Designing a nanobody against a Paenibacillus DUF4180 protein

The surface this nanobody covers, on a DUF4180 domain-containing protein from Paenibacillus, is mostly helical, with a short stretch of loop. It mixes aromatic and aliphatic side chains with charged ones.

Target: MKENTKLNTQTVKNLIWNEMNGFYEVESTKQQTLEFEKHLDSIPVQDYALVIDATKLKTFKPEILPILEYAYGFYRRFKIVIIIEPEFVSAGIQLKRIAKKVPDCNVQFMKTEEEAKILLRQEGWNV

Starting nanobody: EVQLVESGGGVVQPGGSLRLSCVASRIGYRLFKIAWYRQTPGNQRDWLATIYMFEGPEYADSVKGRFTVSRDNAKNTVYLQMNSLRPEDTALYYCRDILFDYWGQGTLVTVSS

Modelled complex:
Amino acid sequence: MKENTKLNTQTVKNLIWNEMNGFYEVESTKQQTLEFEKHLDSIPVQDYALVIDATKLKTFKPEILPILEYAYGFYRRFKIVIIIEPEFVSAGIQLKRIAKKVPDCNVQFMKTEEEAKILLRQEGWNV
Amino acid sequence: EVQLVESGGGVVQPGGSLRLSCVASRIGYRLFKIAWYRQTPGNQRDWLATIYMFEGPEYADSVKGRFTVSRDNAKNTVYLQMNSLRPEDTALYYCRDILFDYWGQGTLVTVSS
């Protein structure tokens, strides 16, 4: 999963802001997901917020679903996890369905980037 | 709530083989990252092997070449194949879901003449 901090014209401490956009290849999604998981071993992830901007996410192959389910599992290591909902309704339904399968899932779905920022500000992030 | 359940333990002679199984109590629960541990009478819990869904397995040096982890996704089961067993392999064997930190109750393996 590509690490992308759209707010990084100014550094935001303990925040990872990634985009999920377009249509993902299965093998590259798998590799990026595993690389992201490995990266978390090098940071104090329990102090981090994760935001995933999925607004431009389109439908994806069935083989992607287990990879996302796996990712939701390790997202539980973060203090806060926000997914900004896709404009494509079918993608949003799939993301929420995966969250229901994951025990003690900590993903919070927000409709807009501004809603995500409001939550982060309430929790002490400078966004 | 998810529980892991180990099975397949028993008594076997030195040089013998056993296959342990690990399943989840919840239907549809995916076993993404499962590790095997054993606990000897000295109250030591040792890591043995880890199997991943998307990567190859890893093994502790002490069991490499003798133990093999595998999975059957259709049965949603992870296996530990133990070959060339030795008396020092006598232990309580656990599977652990690393991702969610769930443990099983263990299955006893005894290697004795």
């Amino acid at each position: 999963m590509k690490e992308n901090t759209k707010l990084n014209t100014q550094t935001v401490k303990n925040l990872i802001w990634n985009e999920m956009n377009g249509f993902y290849e299965v093998e590259s999604t798998k590799q990026q997901t595993l690389e992201f998981e490995k990266h978390l071993d090098s940071i104090p992830v329990q102090d981090y917020a994760l935001v995933i901007d999925a607004t431009k996410l389109k439908t994806f192959k069935p083989e992607i679903l287990p990879i996302l389910e796996y990712a939701y599992g390790f997202y539980r290591r973060f203090k806060i996890v926000i997914i900004i909902e896709p404009e494509f309704v079918s993608a949003g339904i799939q993301l929420k369905r995966i969250a229901k399968k994951v025990p003690d899932c900590n993903v919070q779905f927000m409709k807009t980037e501004e809603e995500a920022k409001i939550l982060l500000r309430q929790e002490g992030w400078n966004v | 709530e998810v529980q892991l359940v180990e099975s397949g333990g028993g008594v076997v002679q030195p040089g013998g083989s056993l296959r342990l199984s690990c399943v989840a109590s919840r239907i549809g629960y995916r076993l993404f990252k499962i590790a095997w541990y054993r606990q000897t009478p000295g109250n030591q819990r040792d890591w043995l092997a880890t199997i991943y869904m998307f990567e190859g397995p890893e093994y502790a040096d002490s069991v490499k070449g003798r133990f093999t982890v595998s999975r059957d996704n259709a049965k949603n089961t992870v296996y530990l194949q133990m070959n060339s067993l030795r008396p020092e392999d006598t232990a309580l064997y656990y599977c652990r879901d690393i991702l969610f930190d769930y443990w099983g109750q263990g299955t006893l393996v005894t290697v004795s003449s």

All structures and outcomes here are computed predictions, untested by experiment. Numbering is sequential along each chain and follows no antibody scheme. Residues belong to the binder unless marked as the target's. Each round modifies the baseline, the best design so far.

Q: Round 1 tries F32V, F100W and Y102R. In CDR1, F32 touches target E69 and Y70. In CDR3, F100 touches target G73, R76, V102 and P103, and Y102 meets target P103. Should this variant bind worse than the baseline?

A: Yes, it is predicted to bind far worse, with no reliable pose. The substitutions cannot be judged separately, and the starting design stays.

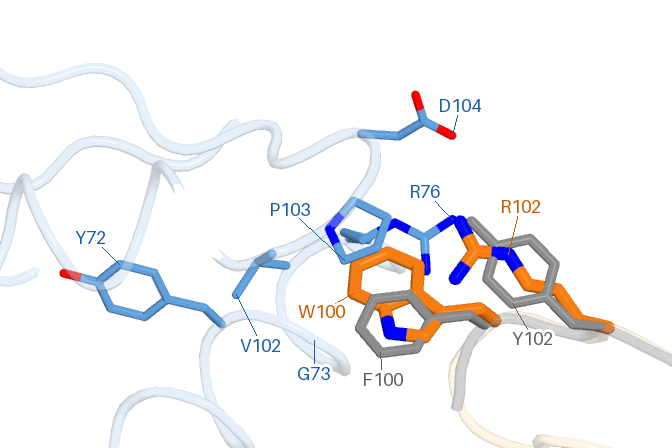
F100W and Y102R on the earlier pose near target R76 and P103, with old side chains gray, new ones orange and target residues blue. Only one of the repeated predictions is pictured each time, with dashes for its possible hydrogen bonds; the discussion ignores those that don't recur across predictions.

Q: R30, in CDR1, rests on target P66 and forms a salt bridge with target E69, close to the like-charged target K101. What happens with R30G?

A: Predicted binding gets much weaker, and the nanobody cannot be placed with confidence. This baseline may depend on the salt bridge or the arginine's packing, and R30 stays.

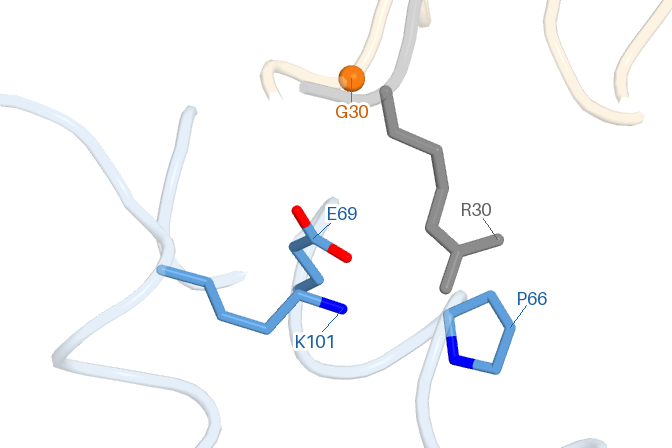
R30G beside target P66, E69 and K101.

Q: Is F32I, replacing the ring against target E69 and Y70, an upgrade?

A: No, it is a large predicted downgrade, with no dependable pose. Isoleucine is also hydrophobic, so the flat shape of phenylalanine probably matters.

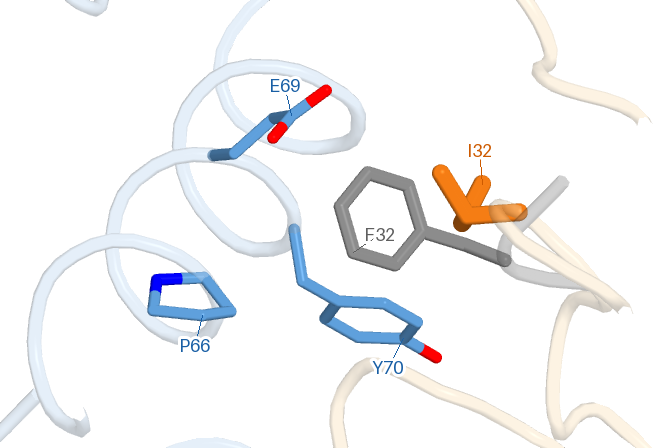
F32I beside target P66, E69 and Y70.

Q: F54, in CDR2, lies against target K30, L34, P66, I67 and Y70. Is the effect of F54V on affinity positive, negative or null?

A: Negative, as modelled. The nanobody adopts a different pose, with V54 touching target P103. Valine is probably too small to cover the original patch, and F54 stays.

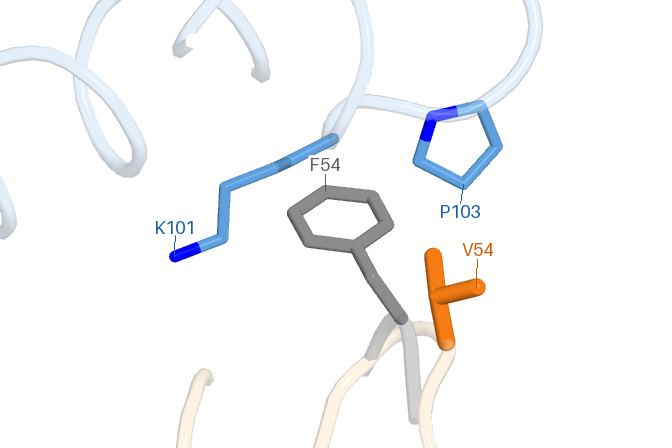
F54V near target K101 and P103, with the earlier binder overlaid on the variant's pose.

Q: R26 hydrogen-bonds to the backbone of target K101, Y29 touches target P103, and F32 meets target E69 and Y70. Does combining R26K, Y29W and F32I in CDR1 strengthen, weaken or preserve binding?

A: It greatly weakens predicted binding, leaving the pose uncertain. F32I does that alone, so this says little about the other two.

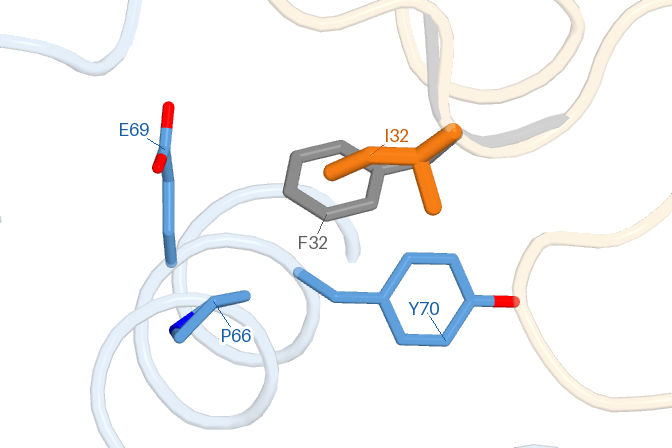
F32I on the earlier pose, near target P66, E69 and Y70.

Q: Round 6 combines F54D, L99V and F100M. L99, in CDR3, contacts target Y70, G73 and F74, and its backbone hydrogen-bonds to target R76. F54 and F100 cover the patches around target I67 and V102, respectively. Does binding go down?

A: Yes, predicted binding falls steeply, and no convincing pose emerges. Putting a charge on a largely nonpolar patch while trimming other hydrophobic contacts could explain it.

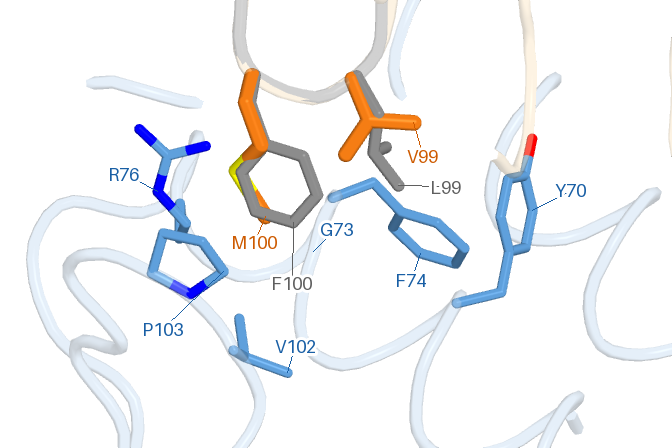
L99V and F100M on the earlier pose, near target Y70, F74, R76 and P103.

Q: F32N puts a small amide where the ring meets target E69 and Y70. Should it bind worse?

A: Yes, far worse by prediction, with no trustworthy placement. Neither a polar nor a branched hydrophobic replacement serves, which again suggests a need for the ring.

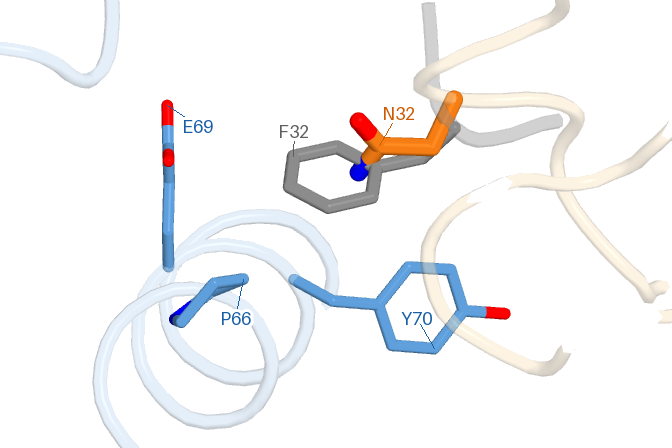
F32N beside target P66, E69 and Y70.

Q: R30 pairs with target E69, while L99 lies on target Y70, G73 and F74. What happens with R30Y and L99S?

A: Modelled binding becomes much weaker and the pose is unresolved. Losing the charge pair, the leucine's nonpolar bulk or both may be responsible.

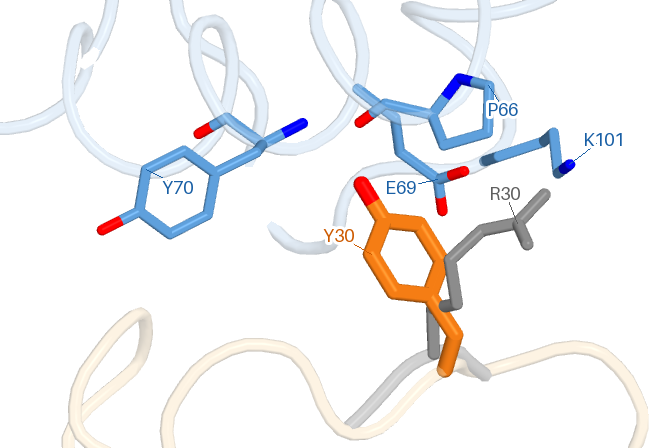
R30Y on the earlier pose, near target P66, E69 and K101.

Q: G28, in CDR1, has no steady contact, Y29 touches target P103, and F100 touches target G73, R76, V102 and P103. Are G28T, Y29F and F100Y together an upgrade?

A: Yes, a predicted upgrade, and all three enter the baseline. Both rings keep their partners, T28 makes no lasting contact, and Y102 loses its packing against target P103. These contacts do not explain the gain.

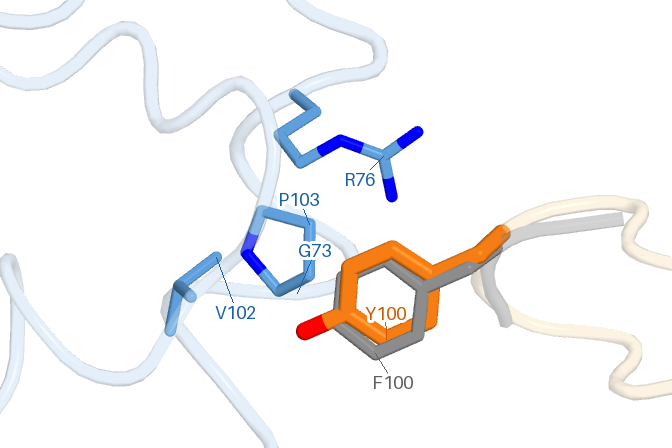
F100Y beside target G73, R76, V102 and P103.

Q: Y102 now only grazes target P103 and D104. Is the effect of Y102F positive, negative or null?

A: Essentially null, as computed. F102 just brushes target P103, so the hydroxyl probably matters little at this edge. The baseline keeps Y102.

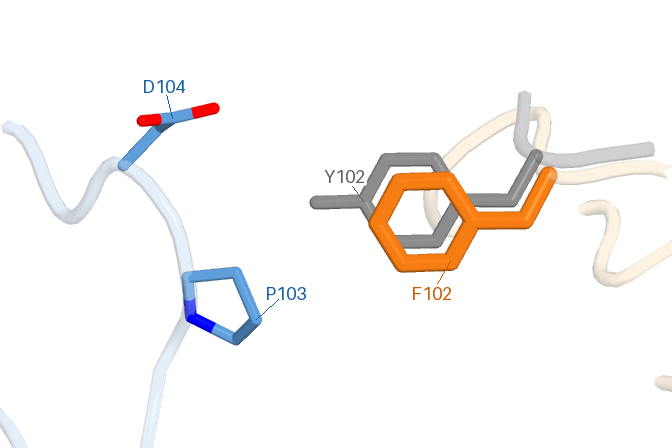
Y102F beside target P103 and D104.

Q: E55, in CDR2, touches target L34, L99 lies on target Y70 and F74, and Y100 covers the patch around target V102. Do E55Y, L99I and Y100F strengthen, weaken or preserve binding?

A: They sharply weaken predicted binding, with no credible pose, and are dropped. Isoleucine branches nearer the backbone than leucine and may fit poorly, though its effect is not isolated.

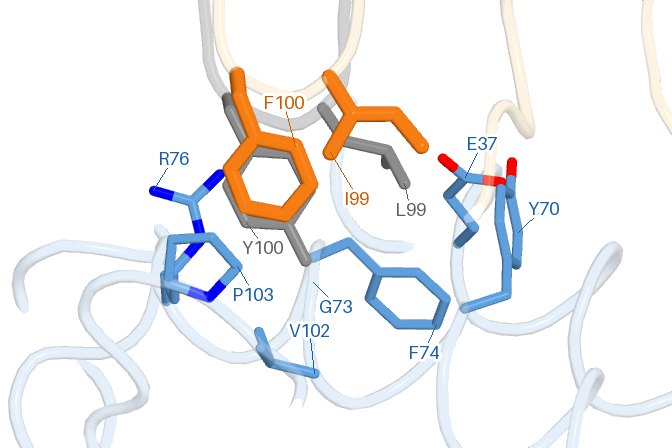
L99I and Y100F beside target Y70, F74, R76 and P103.

Q: F54 now contacts target K30, I67 and Y70. After F54S, does binding go down?

A: Yes, it is expected to drop a long way, and the placement becomes doubtful. Like valine, serine probably lacks the broad nonpolar surface this patch favors.

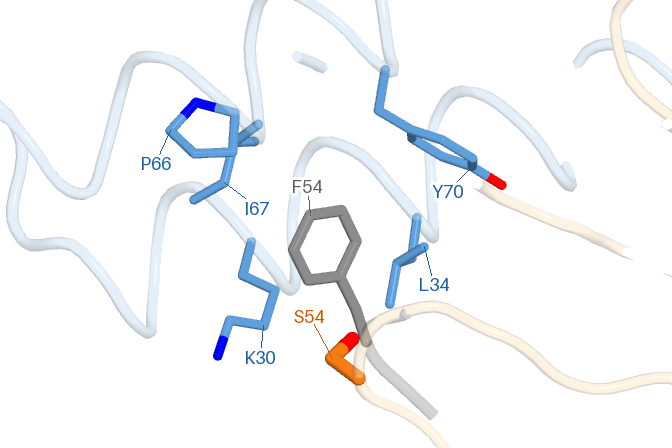
F54S on the earlier pose, near target K30, I67 and Y70.

Q: E55 rests on target L34, and its CDR2 neighbor G56 has no steady contact. Should a variant with E55Q and G56P bind worse?

A: No, it is predicted to bind better, and both join the baseline. Q55 still touches target L34, and P56 gains no regular partner. A neutral amide may suit the leucine better, or proline may stiffen the loop.

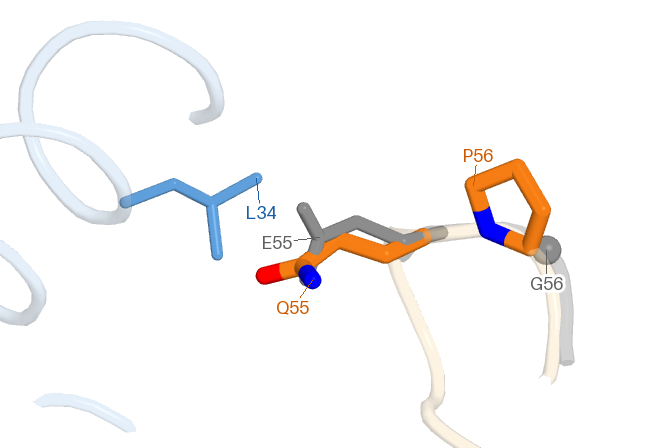
E55Q and G56P near target L34.

Q: F32 lies against target P66, E69 and Y70, and L99 against target Y70, G73 and F74. What happens with F32V and L99M?

A: Computed binding gets much weaker, without a reliable pose, so neither is kept. Both reshape side chains around target Y70, possibly spoiling the fit there.

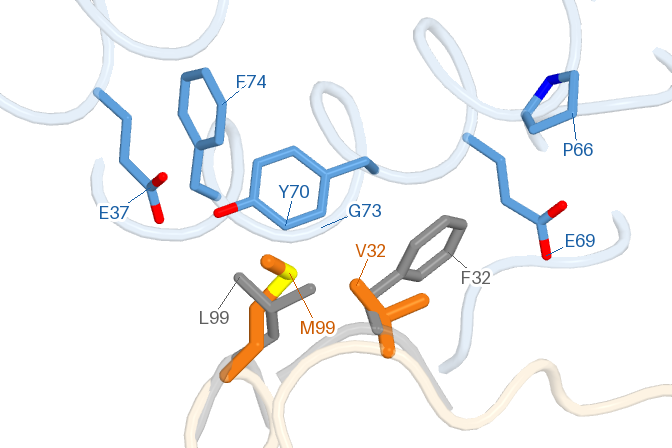
F32V and L99M beside target P66, E69, Y70 and F74.

Q: R30 still touches target P66 and pairs with target E69, near target K101. Is R30G an upgrade on the present baseline?

A: Yes, this time it is a predicted upgrade and is kept. The G30 backbone hydrogen-bonds to target E69. T28 now rests on target K101 and hydrogen-bonds to its backbone, while F54 reaches target P66. Removing arginine may ease charge repulsion and let the loop settle. Round 2 lacks T28, which could explain the reversal, although the two baselines differ elsewhere too.

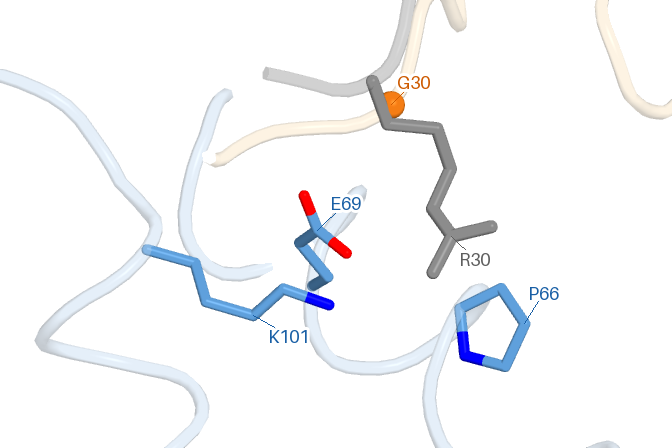
R30G beside target P66, E69 and K101.

Q: T28 holds target K101, and F32 meets target P66, E69 and Y70. Is the effect of T28N with F32H positive, negative or null?

A: Strongly negative in the prediction, with the pose uncertain. Asparagine may miss threonine's hydrogen bond, or histidine's ring may be too small and polar.

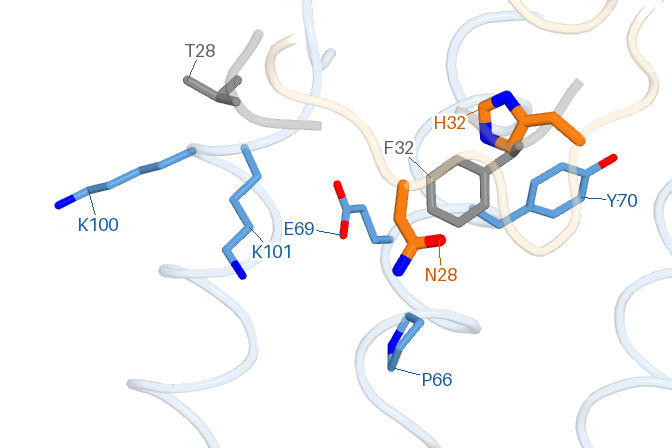
T28N and F32H beside target E69, Y70 and K101.

Q: T28 bonds to target K101, and Q55 touches target L34. Do T28Q and Q55W strengthen, weaken or preserve binding?

A: They greatly weaken modelled binding. W55 spreads over target K30, L34 and Y70, but Q28 has no stable contact and G30 loses its bond to target E69. The added packing apparently cannot offset a loosened CDR1, though neither substitution is tested alone.

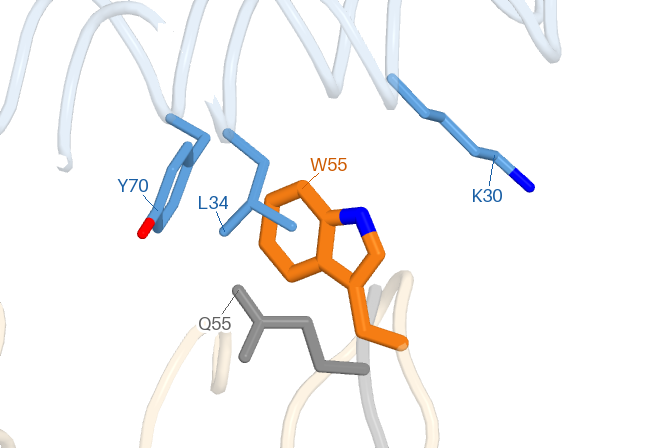
Q55W beside target K30, L34 and Y70.

Q: Y100 covers target G73, R76, V102 and P103. After Y100L, does binding go down?

A: Yes, predicted binding declines. L100 keeps only target R76 and P103. I27 gains target P103 and F29 gains target E69 and G73, but T28 lets go of target K101 and F54 of target P66. The ring, which stays, probably helps position the other loops.

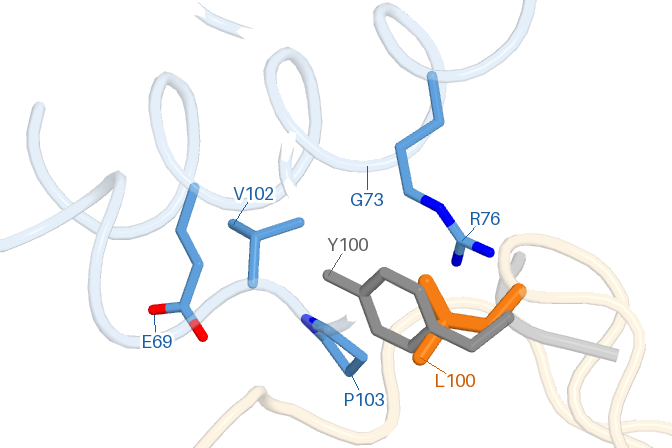
Y100L beside target G73, R76, V102 and P103.

Q: F29Y restores a hydroxyl to the ring touching target P103. Should it bind worse?

A: Yes, it is predicted to bind far worse. Y29 still touches target P103, but T28 loses both its packing and its hydrogen bond with target K101. The hydroxyl may nudge CDR1 out of position.

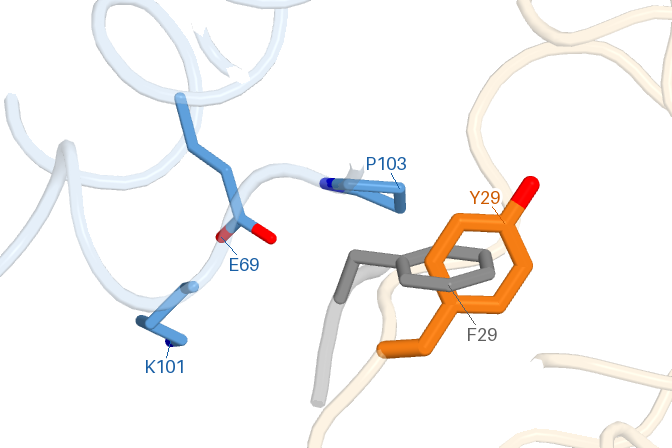
F29Y beside target E69, K101 and P103.

The best design comes from round 15. It carries G28T, Y29F, R30G, E55Q, G56P and F100Y, has a confidently modelled interface, and is predicted to bind far better than the start.

Final nanobody: EVQLVESGGGVVQPGGSLRLSCVASRITFGLFKIAWYRQTPGNQRDWLATIYMFQPPEYADSVKGRFTVSRDNAKNTVYLQMNSLRPEDTALYYCRDILYDYWGQGTLVTVSS

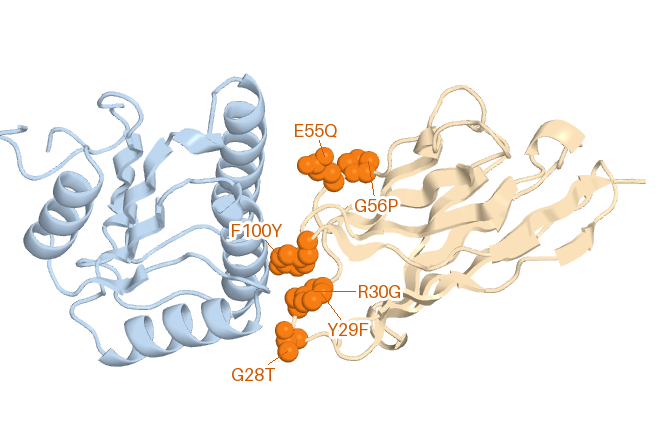
The final complex, with the target pale blue, the binder pale orange and side chains that differ from the start as orange spheres.

The predictions favor a binder that surrounds target Y70 with closely fitting hydrophobic side chains: phenylalanine at 32 and 54 and, on evidence from combined substitutions only, leucine at 99. They also favor an aromatic ring at 100, against target G73, R76, V102 and P103. In CDR1, the preferred arrangement has threonine at 28 bonding to target K101, phenylalanine at 29 on target P103, and a glycine backbone at 30 meeting target E69. Q55 and P56 help as a pair, and K33 keeps a salt bridge to target E37 whose importance is untested.

The predictions argue against shrinking the rings at 32 and 54, putting leucine at 100, or adding a hydroxyl at 29. They also caution against using glycine at 30 on its own, since it helps only with the earlier substitutions in place.